# Side-chain substitutions in a minibinder against a VapC toxin

The target is a VapC family toxin of a type II toxin-antitoxin system from Aquificota.

Target sequence: MKVLDTSVVFRLFDENAEHDLKEEIKQILFNERIFIPCEVIVELSYLLRTRLKKSKPEVVEIVSWLFLRENVELEPECLSALSLWKNSTLDKLVDALIIVKSKKRNCLLVTLDEEMFKVYSEI

Starting binder: SEELEARIAAVFASFSKSVKELFLSFLEDFEEYLEAKLEEEDDPEERSMLAEARAYVKVLKRLLAQ

In silico complex, binder last:
Amino acid sequence: MKVLDTSVVFRLFDENAEHDLKEEIKQILFNERIFIPCEVIVELSYLLRTRLKKSKPEVVEIVSWLFLRENVELEPECLSALSLWKNSTLDKLVDALIIVKSKKRNCLLVTLDEEMFKVYSEI
Amino acid sequence: SEELEARIAAVFASFSKSVKELFLSFLEDFEEYLEAKLEEEDDPEERSMLAEARAYVKVLKRLLAQ
Repeated sequence: MKVLDTSVVFRLFDENAEHDLKEEIKQILFNERIFIPCEVIVELSYLLRTRLKKSKPEVVEIVSWLFLRENVELEPECLSALSLWKNSTLDKLVDALIIVKSKKRNCLLVTLDEEMFKVYSEI
Repeated sequence: SEELEARIAAVFASFSKSVKELFLSFLEDFEEYLEAKLEEEDDPEERSMLAEARAYVKVLKRLLAQ
């Protein structure tokens, strides 16, 4: 089983990356058993939003497409965070992940961010 | 698997035009790469893996076009 970091996964979207390298990464995605940490998905979402100008729904679509195959494993907290993020006014996926982790651990969320406080309180 | 293809097709139908175009380009580039690798590769096991990937890419392209 291989773990892909952000530099590998985001290379698929980098116009300046060497063409053969992008295709070799696709071969890994299609042929091998893969684990993608939440940290990588959070960072990928930021890069897709800021560099490729994708909307929140489009980022969720891209993530869901890249990792459709059963050979790709995501953390349950990341899947929950993507769903919460898509259905909320939160700007950043990382904020949704913090809320999900706080709820899972039965922790009180301490935040100065009004939107995080609202979303945390509603779920 | 017919059920899996139906689920994938439903997901693709919900995608925005720009995301569909991105994935079509992604798949077309990968298909071209796999075809080129198959012309060079002599090892039966490697050829089998490349051919399986190519077959899957063709299925995904068909589902994306629906």

All structures and effects described here come from computation, not from experiment.

1. The L27F/Y33E/V57I candidate, modelled in complex with the target, is seemingly a far weaker binder than the starting design, which remains the incumbent. In the starting binder, L27 rests on target W65, Y33 on target E23 and V57 on target F30, but the candidate has no reliable binding pose. A glutamate facing target E23 could be repelled, although the three substitutions cannot be judged separately.

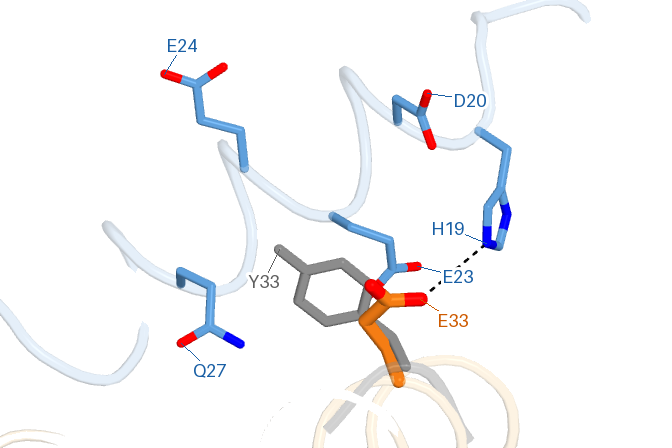
Y33E near target H19, D20, E23, E24 and Q27, with the old side chain in gray, the new one in orange and target residues in blue. Here and below, any dashes link polar atoms that lie close in one sampled model; the discussion ignores those that don't recur across predictions.

2. S1G is predicted to have essentially no effect on binding. Neither serine nor glycine at the binder's N terminus keeps a steady contact with the target, which probably explains the indifference. The incumbent stays.

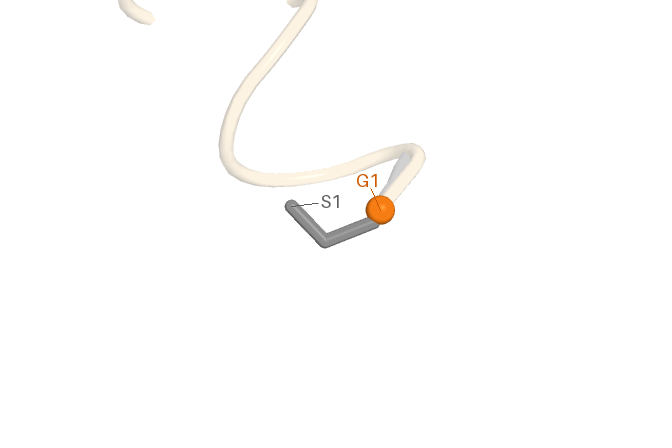
S1G, with no target residue close enough to be drawn.

3. With S48R and Y56E installed in helix 3, the design is expected to prove a superior binder, and it becomes the incumbent. Binder Y56 lay against target F30 and R69; E56 keeps the contact with the former and forms a salt bridge with the latter. Binder position 48 makes no lasting contact as serine or arginine. The new charge pair is a plausible source of the gain, but neither substitution is tested alone.

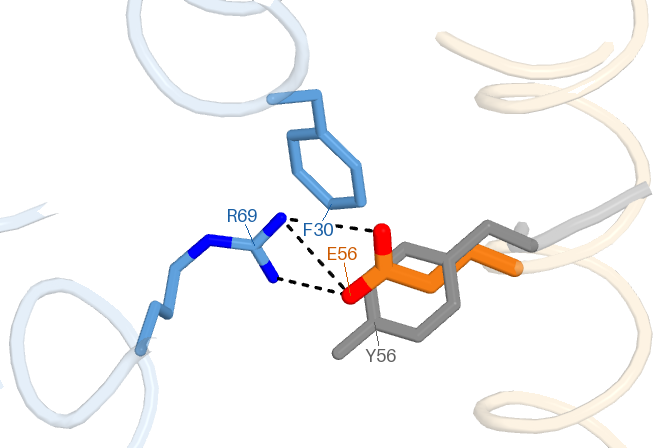
Y56E beside target F30 and R69.

4. In models of the complex, the V19T candidate binds about as favorably as the incumbent and is not adopted. Binder V19, in helix 2, nestles among target E58, E61 and I62. Threonine is similar in size but carries a hydroxyl, and it touches only target E61, to which it hydrogen bonds. The polar contact appears to offset the lost packing.

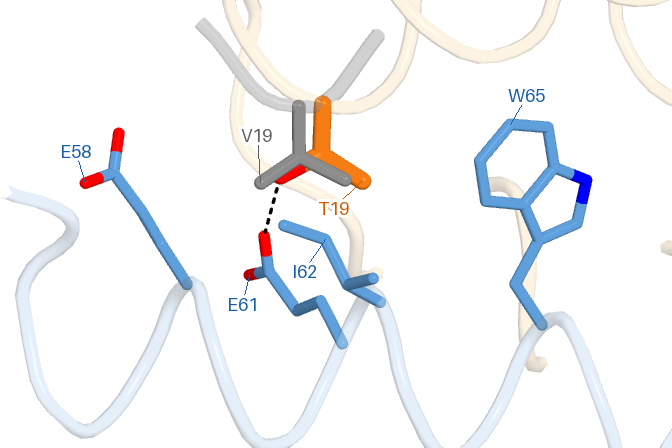
V19T among target E58, E61, I62 and W65.

5. As far as predicted binding goes, the combination of L22A, L27A and Y33N is severely detrimental. Along the incumbent's helix 2, L22 sits against target F13 and I62, L27 grazes target F30, and Y33 leans on target E23. With all three shortened, the binder cannot be placed with confidence, perhaps because too much packing surface is gone. The candidate is discarded.

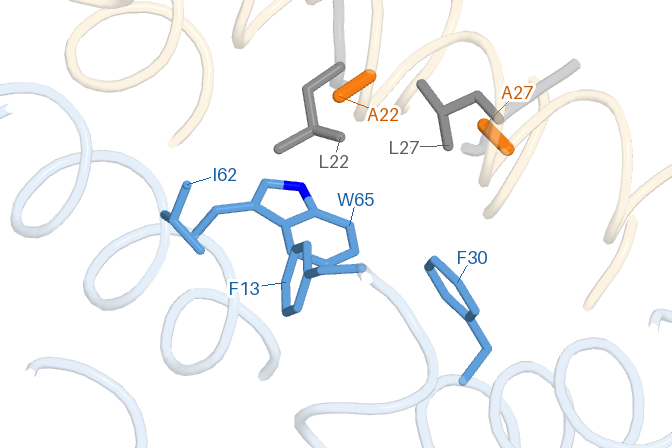
L22A and L27A with target F13, F30, I62 and W65.

6. The V19A/Y33E candidate looks, by prediction, like a much worse binder than the incumbent and is dropped. It replaces the valine that meets target E58, E61 and I62 and the tyrosine that meets target E23, and no dependable pose results. Candidates 1 and 5 also lack binder Y33, which suggests that the ring matters without isolating its role.

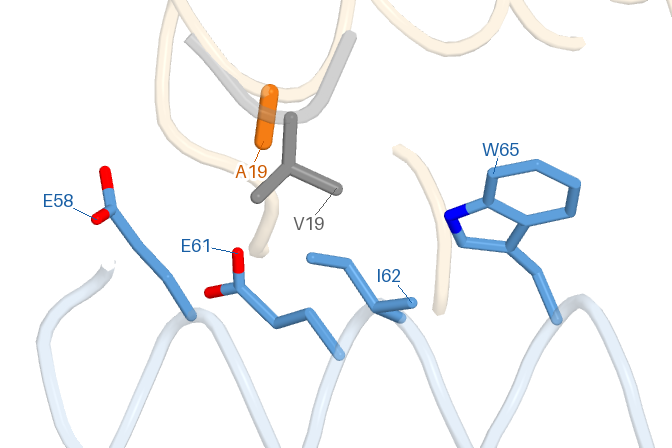
V19A, laid onto the earlier design's pose, near target E58, E61, I62 and W65.

7. Modelled with the target, the S14H/F30M candidate is seemingly a far weaker binder, so the incumbent stands. Binder S14, in a loop, only brushes target E61. Binder F30, in helix 2, lies across target K26, Q27 and F30 and has a backbone hydrogen bond to target E23. Flexible methionine may be a poor replacement for that flat ring, but the candidate's pose is uncertain and the histidine may share the blame.

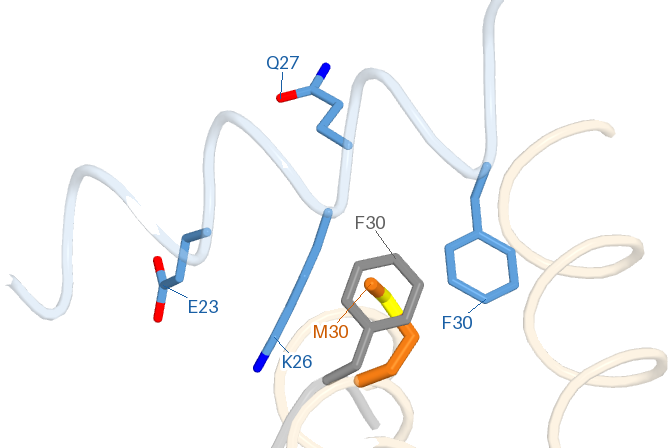
Binder F30M against target E23, K26, Q27 and F30.

8. L4E is predicted to improve binding and is carried forward. Binder L4, in helix 1, has no steady partner, and E4 lies near the like charge of target E70, so its own contacts do not explain the gain. Elsewhere, binder R7 gains a hydrogen bond to the backbone of target L68 and binder I8 settles against the same residue, while binder F26 loses touch with target F30. The benefit may come indirectly, from a shift in how helix 1 sits.

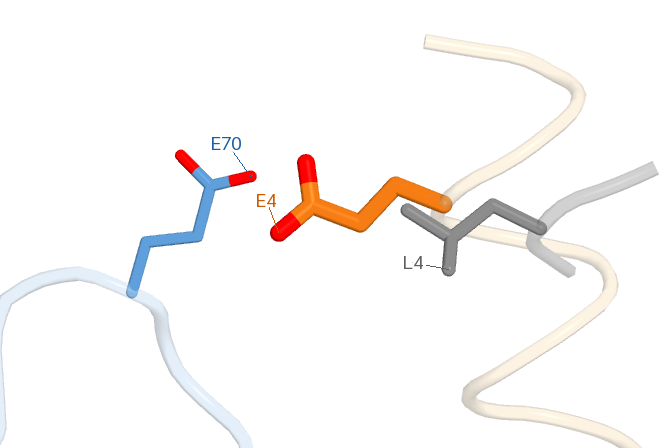
L4E near target E70.

9. With F15E, L22I and F23S installed, the design is expected to prove a greatly inferior binder and is set aside. In the incumbent, loop residue F15 covers target E61 and W65, while L22 and F23 share target F13 and I62, and F23 also reaches target W65. The candidate finds no convincing pose, plausibly because polar side chains suit this largely hydrophobic patch poorly.

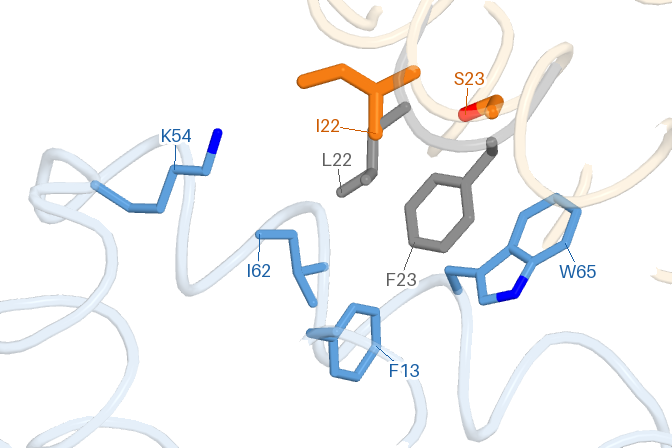
F23S and L22I, laid onto the earlier design's pose, with target F13, K54, I62 and W65.

10. In the calculations, the F12E/F26G/L27E candidate binds far less favorably than the incumbent, which is retained. Binder F12, F26 and L27 all press on target W65; F12 also meets target L68, and F26 meets target L12 and K26. Two carboxylates and a glycine would strip much of the nonpolar cover from the tryptophan, and glycine may also loosen helix 2. No trustworthy pose is available to check either idea.

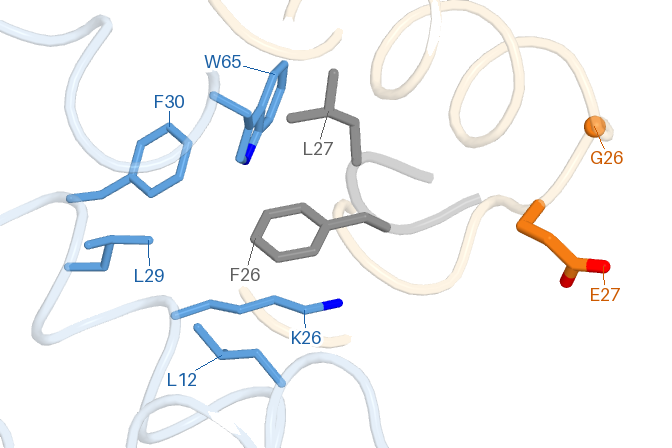
F26G and L27E, laid onto the earlier design's pose, with target L12, K26, L29, F30 and W65.

11. For predicted binding, F30D alone is highly detrimental and is rejected. The binder loses the ring that spans target K26, Q27 and F30, and with it any well-defined pose. Aspartate is probably too short and polar for this surface, and it would bring negative charge near target E23. Here the loss can be assigned to a single position.

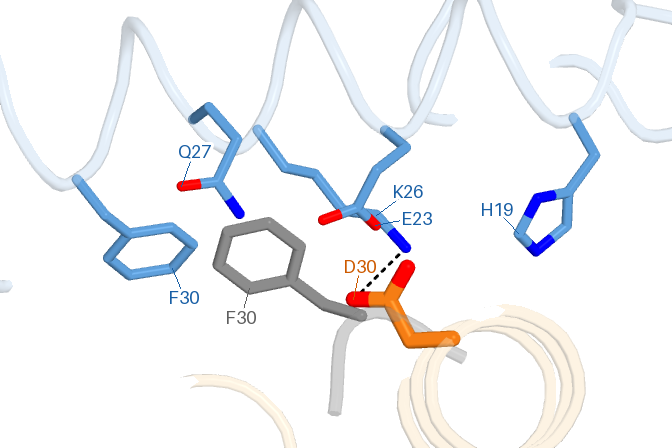
Binder F30D with target H19, E23, K26, Q27 and F30.

12. The V19T/L27Y candidate looks like a better binder in the model and replaces the incumbent. Binder T19 again trades packing against target E58 and I62 for a hydrogen bond to target E61. Where binder L27 simply rested on target W65, Y27 also hydrogen bonds to it and extends to target F30. Since V19T alone was neutral in an earlier background, the tyrosine probably supplies most of the gain.

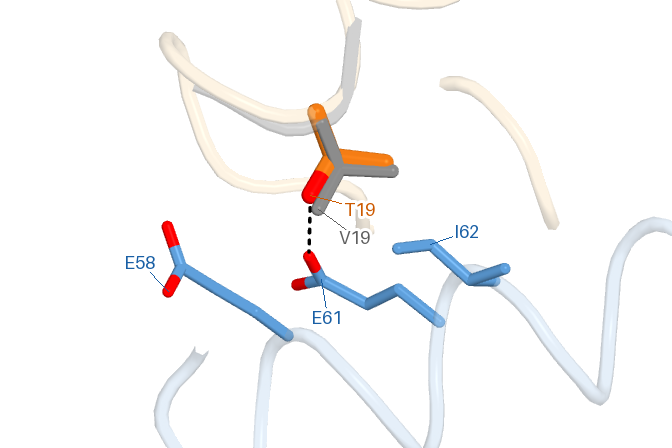
V19T beside target E58, E61 and I62.

13. The V11Y/F26L candidate, modelled on the target, is seemingly a much weaker binder and is not kept. In helix 1, binder Y11 preserves valine's contact with target L68 and adds packing and a hydrogen bond at target S64. Binder L26 still meets target K26 and W65 but no longer reaches target L12. Binder A53 gains a contact with target F30, yet binder Y27 loses its own, and binder F15 parts from target W65. The new contacts apparently fail to repay the disturbed aromatic packing.

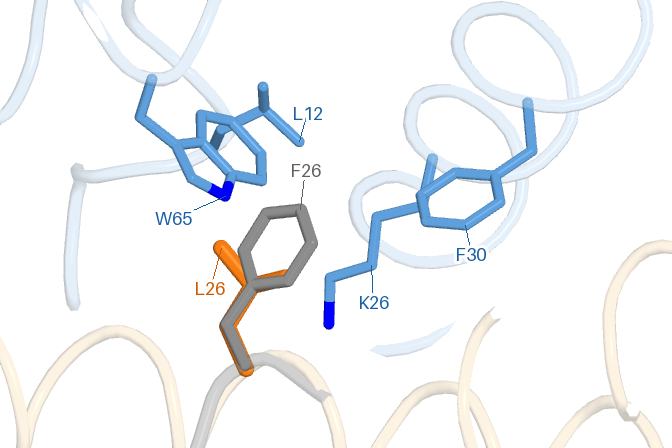
F26L with target L12, K26, F30 and W65.

14. Together, R7K, F12K and L60F are predicted to weaken binding sharply, leaving the incumbent in place. Binder R7 skims target L68 and binder F12 rests on it, but neither lysine does, although K12 still meets target W65. Binder V11 also leaves target L68. In helix 3, F60 adds target W65 to leucine's contact with target F30, while binder F23 and F26 pick up target L66 and lose target F13 and W65, respectively. Both the loosened helix 1 and the rearranged center may contribute.

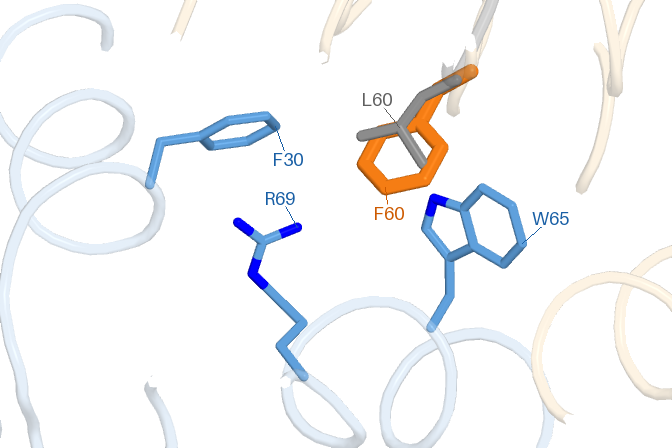
L60F near target F30, W65 and R69.

15. With F15R and A53L installed, the design is expected to be a far inferior binder and goes no further. Binder F15 lies on target E61 and W65, whereas binder A53, in helix 3, only just reaches target F30 and N31. Arginine could in principle pair with target E61, but no credible pose emerges. Loss of the ring, crowding by leucine or both could be responsible.

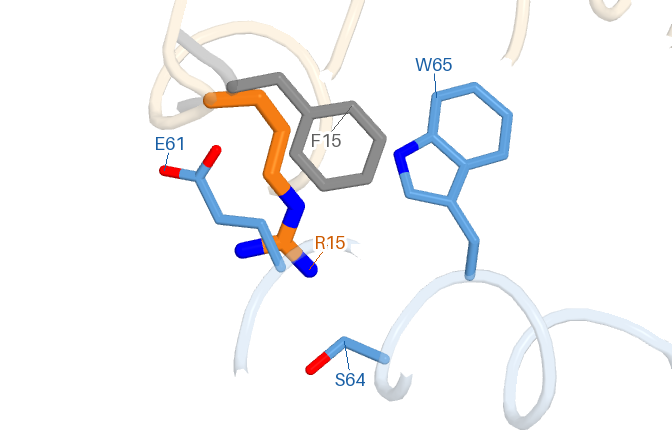
F15R beside target E61, S64 and W65.

16. In the modelled complex, the R7L/F30L candidate binds less favorably than the incumbent and is passed over. Binder L7 lacks arginine's light touch on target L68. Binder L30 keeps the backbone hydrogen bond to target E23 and the packing against target K26 and F30, but loses target Q27. Elsewhere, binder M49 leaves target N31 and binder F26 gains target F13. Leucine seems to do part of phenylalanine's job, preserving a pose where aspartate did not.

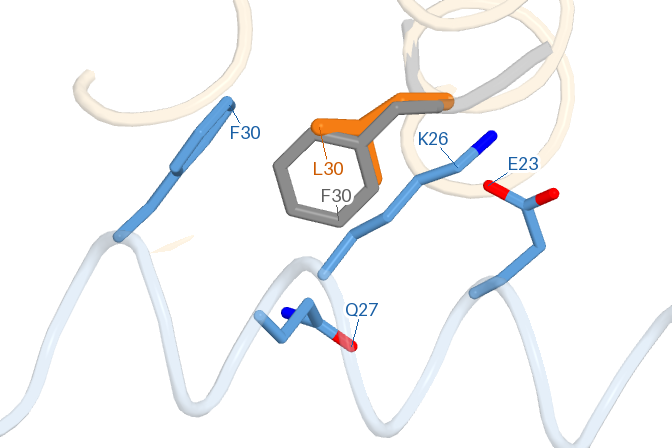
Binder F30L against target E23, K26, Q27 and F30.

17. As far as computed binding goes, the combination of S1G, A13S and S25D is beneficial, and this candidate becomes the incumbent. None of these binder positions, at the N terminus and in helices 1 and 2, holds a steady target contact before or after. Elsewhere, binder F26 regains target F30, binder R48 hydrogen bonds to target N31, binder M49 meets target Q27, and binder E4 is no longer close to target E70. Against this, binder F12 loses target L68 and binder L22 loses target I62. The effect seems indirect, and the contacts do not reveal which substitution causes it.

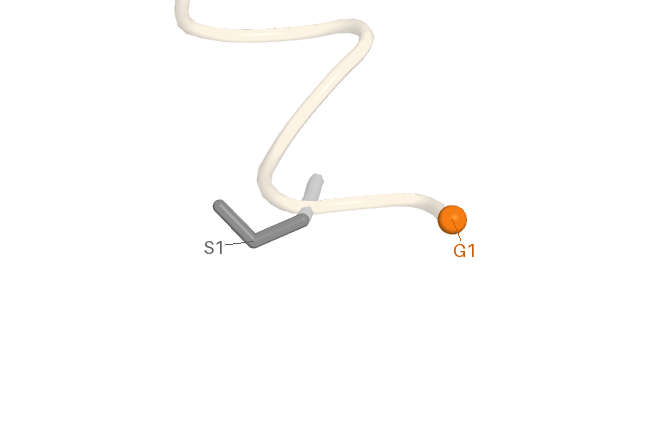
S1G, with the old binder laid onto the new pose and no target residue near enough to be drawn.

18. The S16N/F26W candidate looks, by prediction, like a worse binder than the incumbent, which stays. In the binder's loop, N16 keeps the backbone hydrogen bond to target E61 but loses the one made by serine's side chain. Binder W26 exchanges packing against target L12 for a hydrogen bond to its backbone and reaches target L29. Binder R7 and I8 engage target L68, but binder F12, Y27 and Y33 lose target W65, F30 and Q27, respectively. The larger ring may displace its neighbors, though the loop substitution could matter as much.

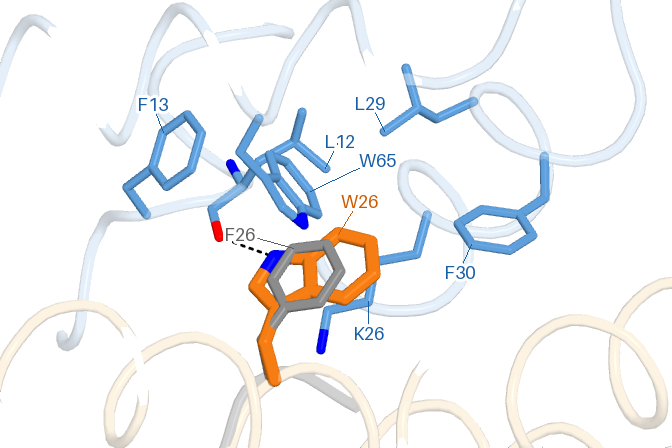
F26W among target L12, F13, K26, L29, F30 and W65.

19. The T19A/Y27F candidate, modelled in complex with the target, is seemingly a weaker binder and is not adopted. Binder A19 still touches target E61, and binder F27 still lies on target F30 and W65, but each has lost a hydroxyl and its hydrogen bond. Among other shifts, binder E4 moves against target E70, and binder F15, F26 and R48 lose target W65, F30 and N31, respectively. The result suggests that at least one of the hydroxyls is useful.

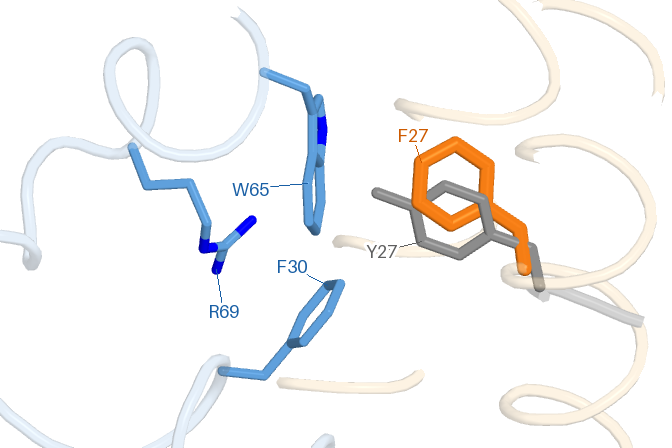
Y27F with target F30, W65 and R69.

The best design overall is candidate 17, which carries S1G, L4E, A13S, V19T, S25D, L27Y, S48R and Y56E and is predicted to bind far better than the starting design.

Final binder: GEEEEARIAAVFSSFSKSTKELFLDFYEDFEEYLEAKLEEEDDPEERRMLAEARAEVKVLKRLLAQ

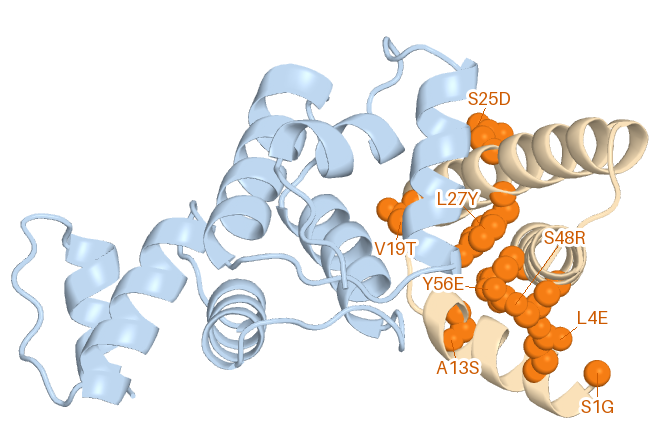
The whole final complex, with the target in pale blue, the binder in pale orange and the side chains that differ from the start as orange spheres.

The predictions favor a binder that lays aromatic side chains over the target's hydrophobic patch of L12, F13, F30, I62 and W65. Binder F12, F15, F23, F26 and Y27 surround target W65, with binder L22 against target F13, while binder F30 and Y33 cover the target helix from E23 to F30. The case for phenylalanine is clearest at binder position 30; for the other rings it rests on combined substitutions. At binder position 26, candidates with either leucine or tryptophan fall short of those with phenylalanine.

Polar groups are favored where they add a hydrogen bond and keep the packing, as binder Y27 does at target W65. Binder S16, S18 and T19 offer small hydroxyl side chains to target E58 and E61, although valine serves about equally at position 19. In helix 3, binder E46, R48 and M49 engage the area around target Q27 and N31; the earlier salt bridge from binder E56 to target R69 is not among the final contacts. Substitutions outside the interface can also help, apparently indirectly. The predictions disfavor replacing the central rings with small or charged residues, and they do not reward extra contacts that come at the expense of the packing around target W65 and F30.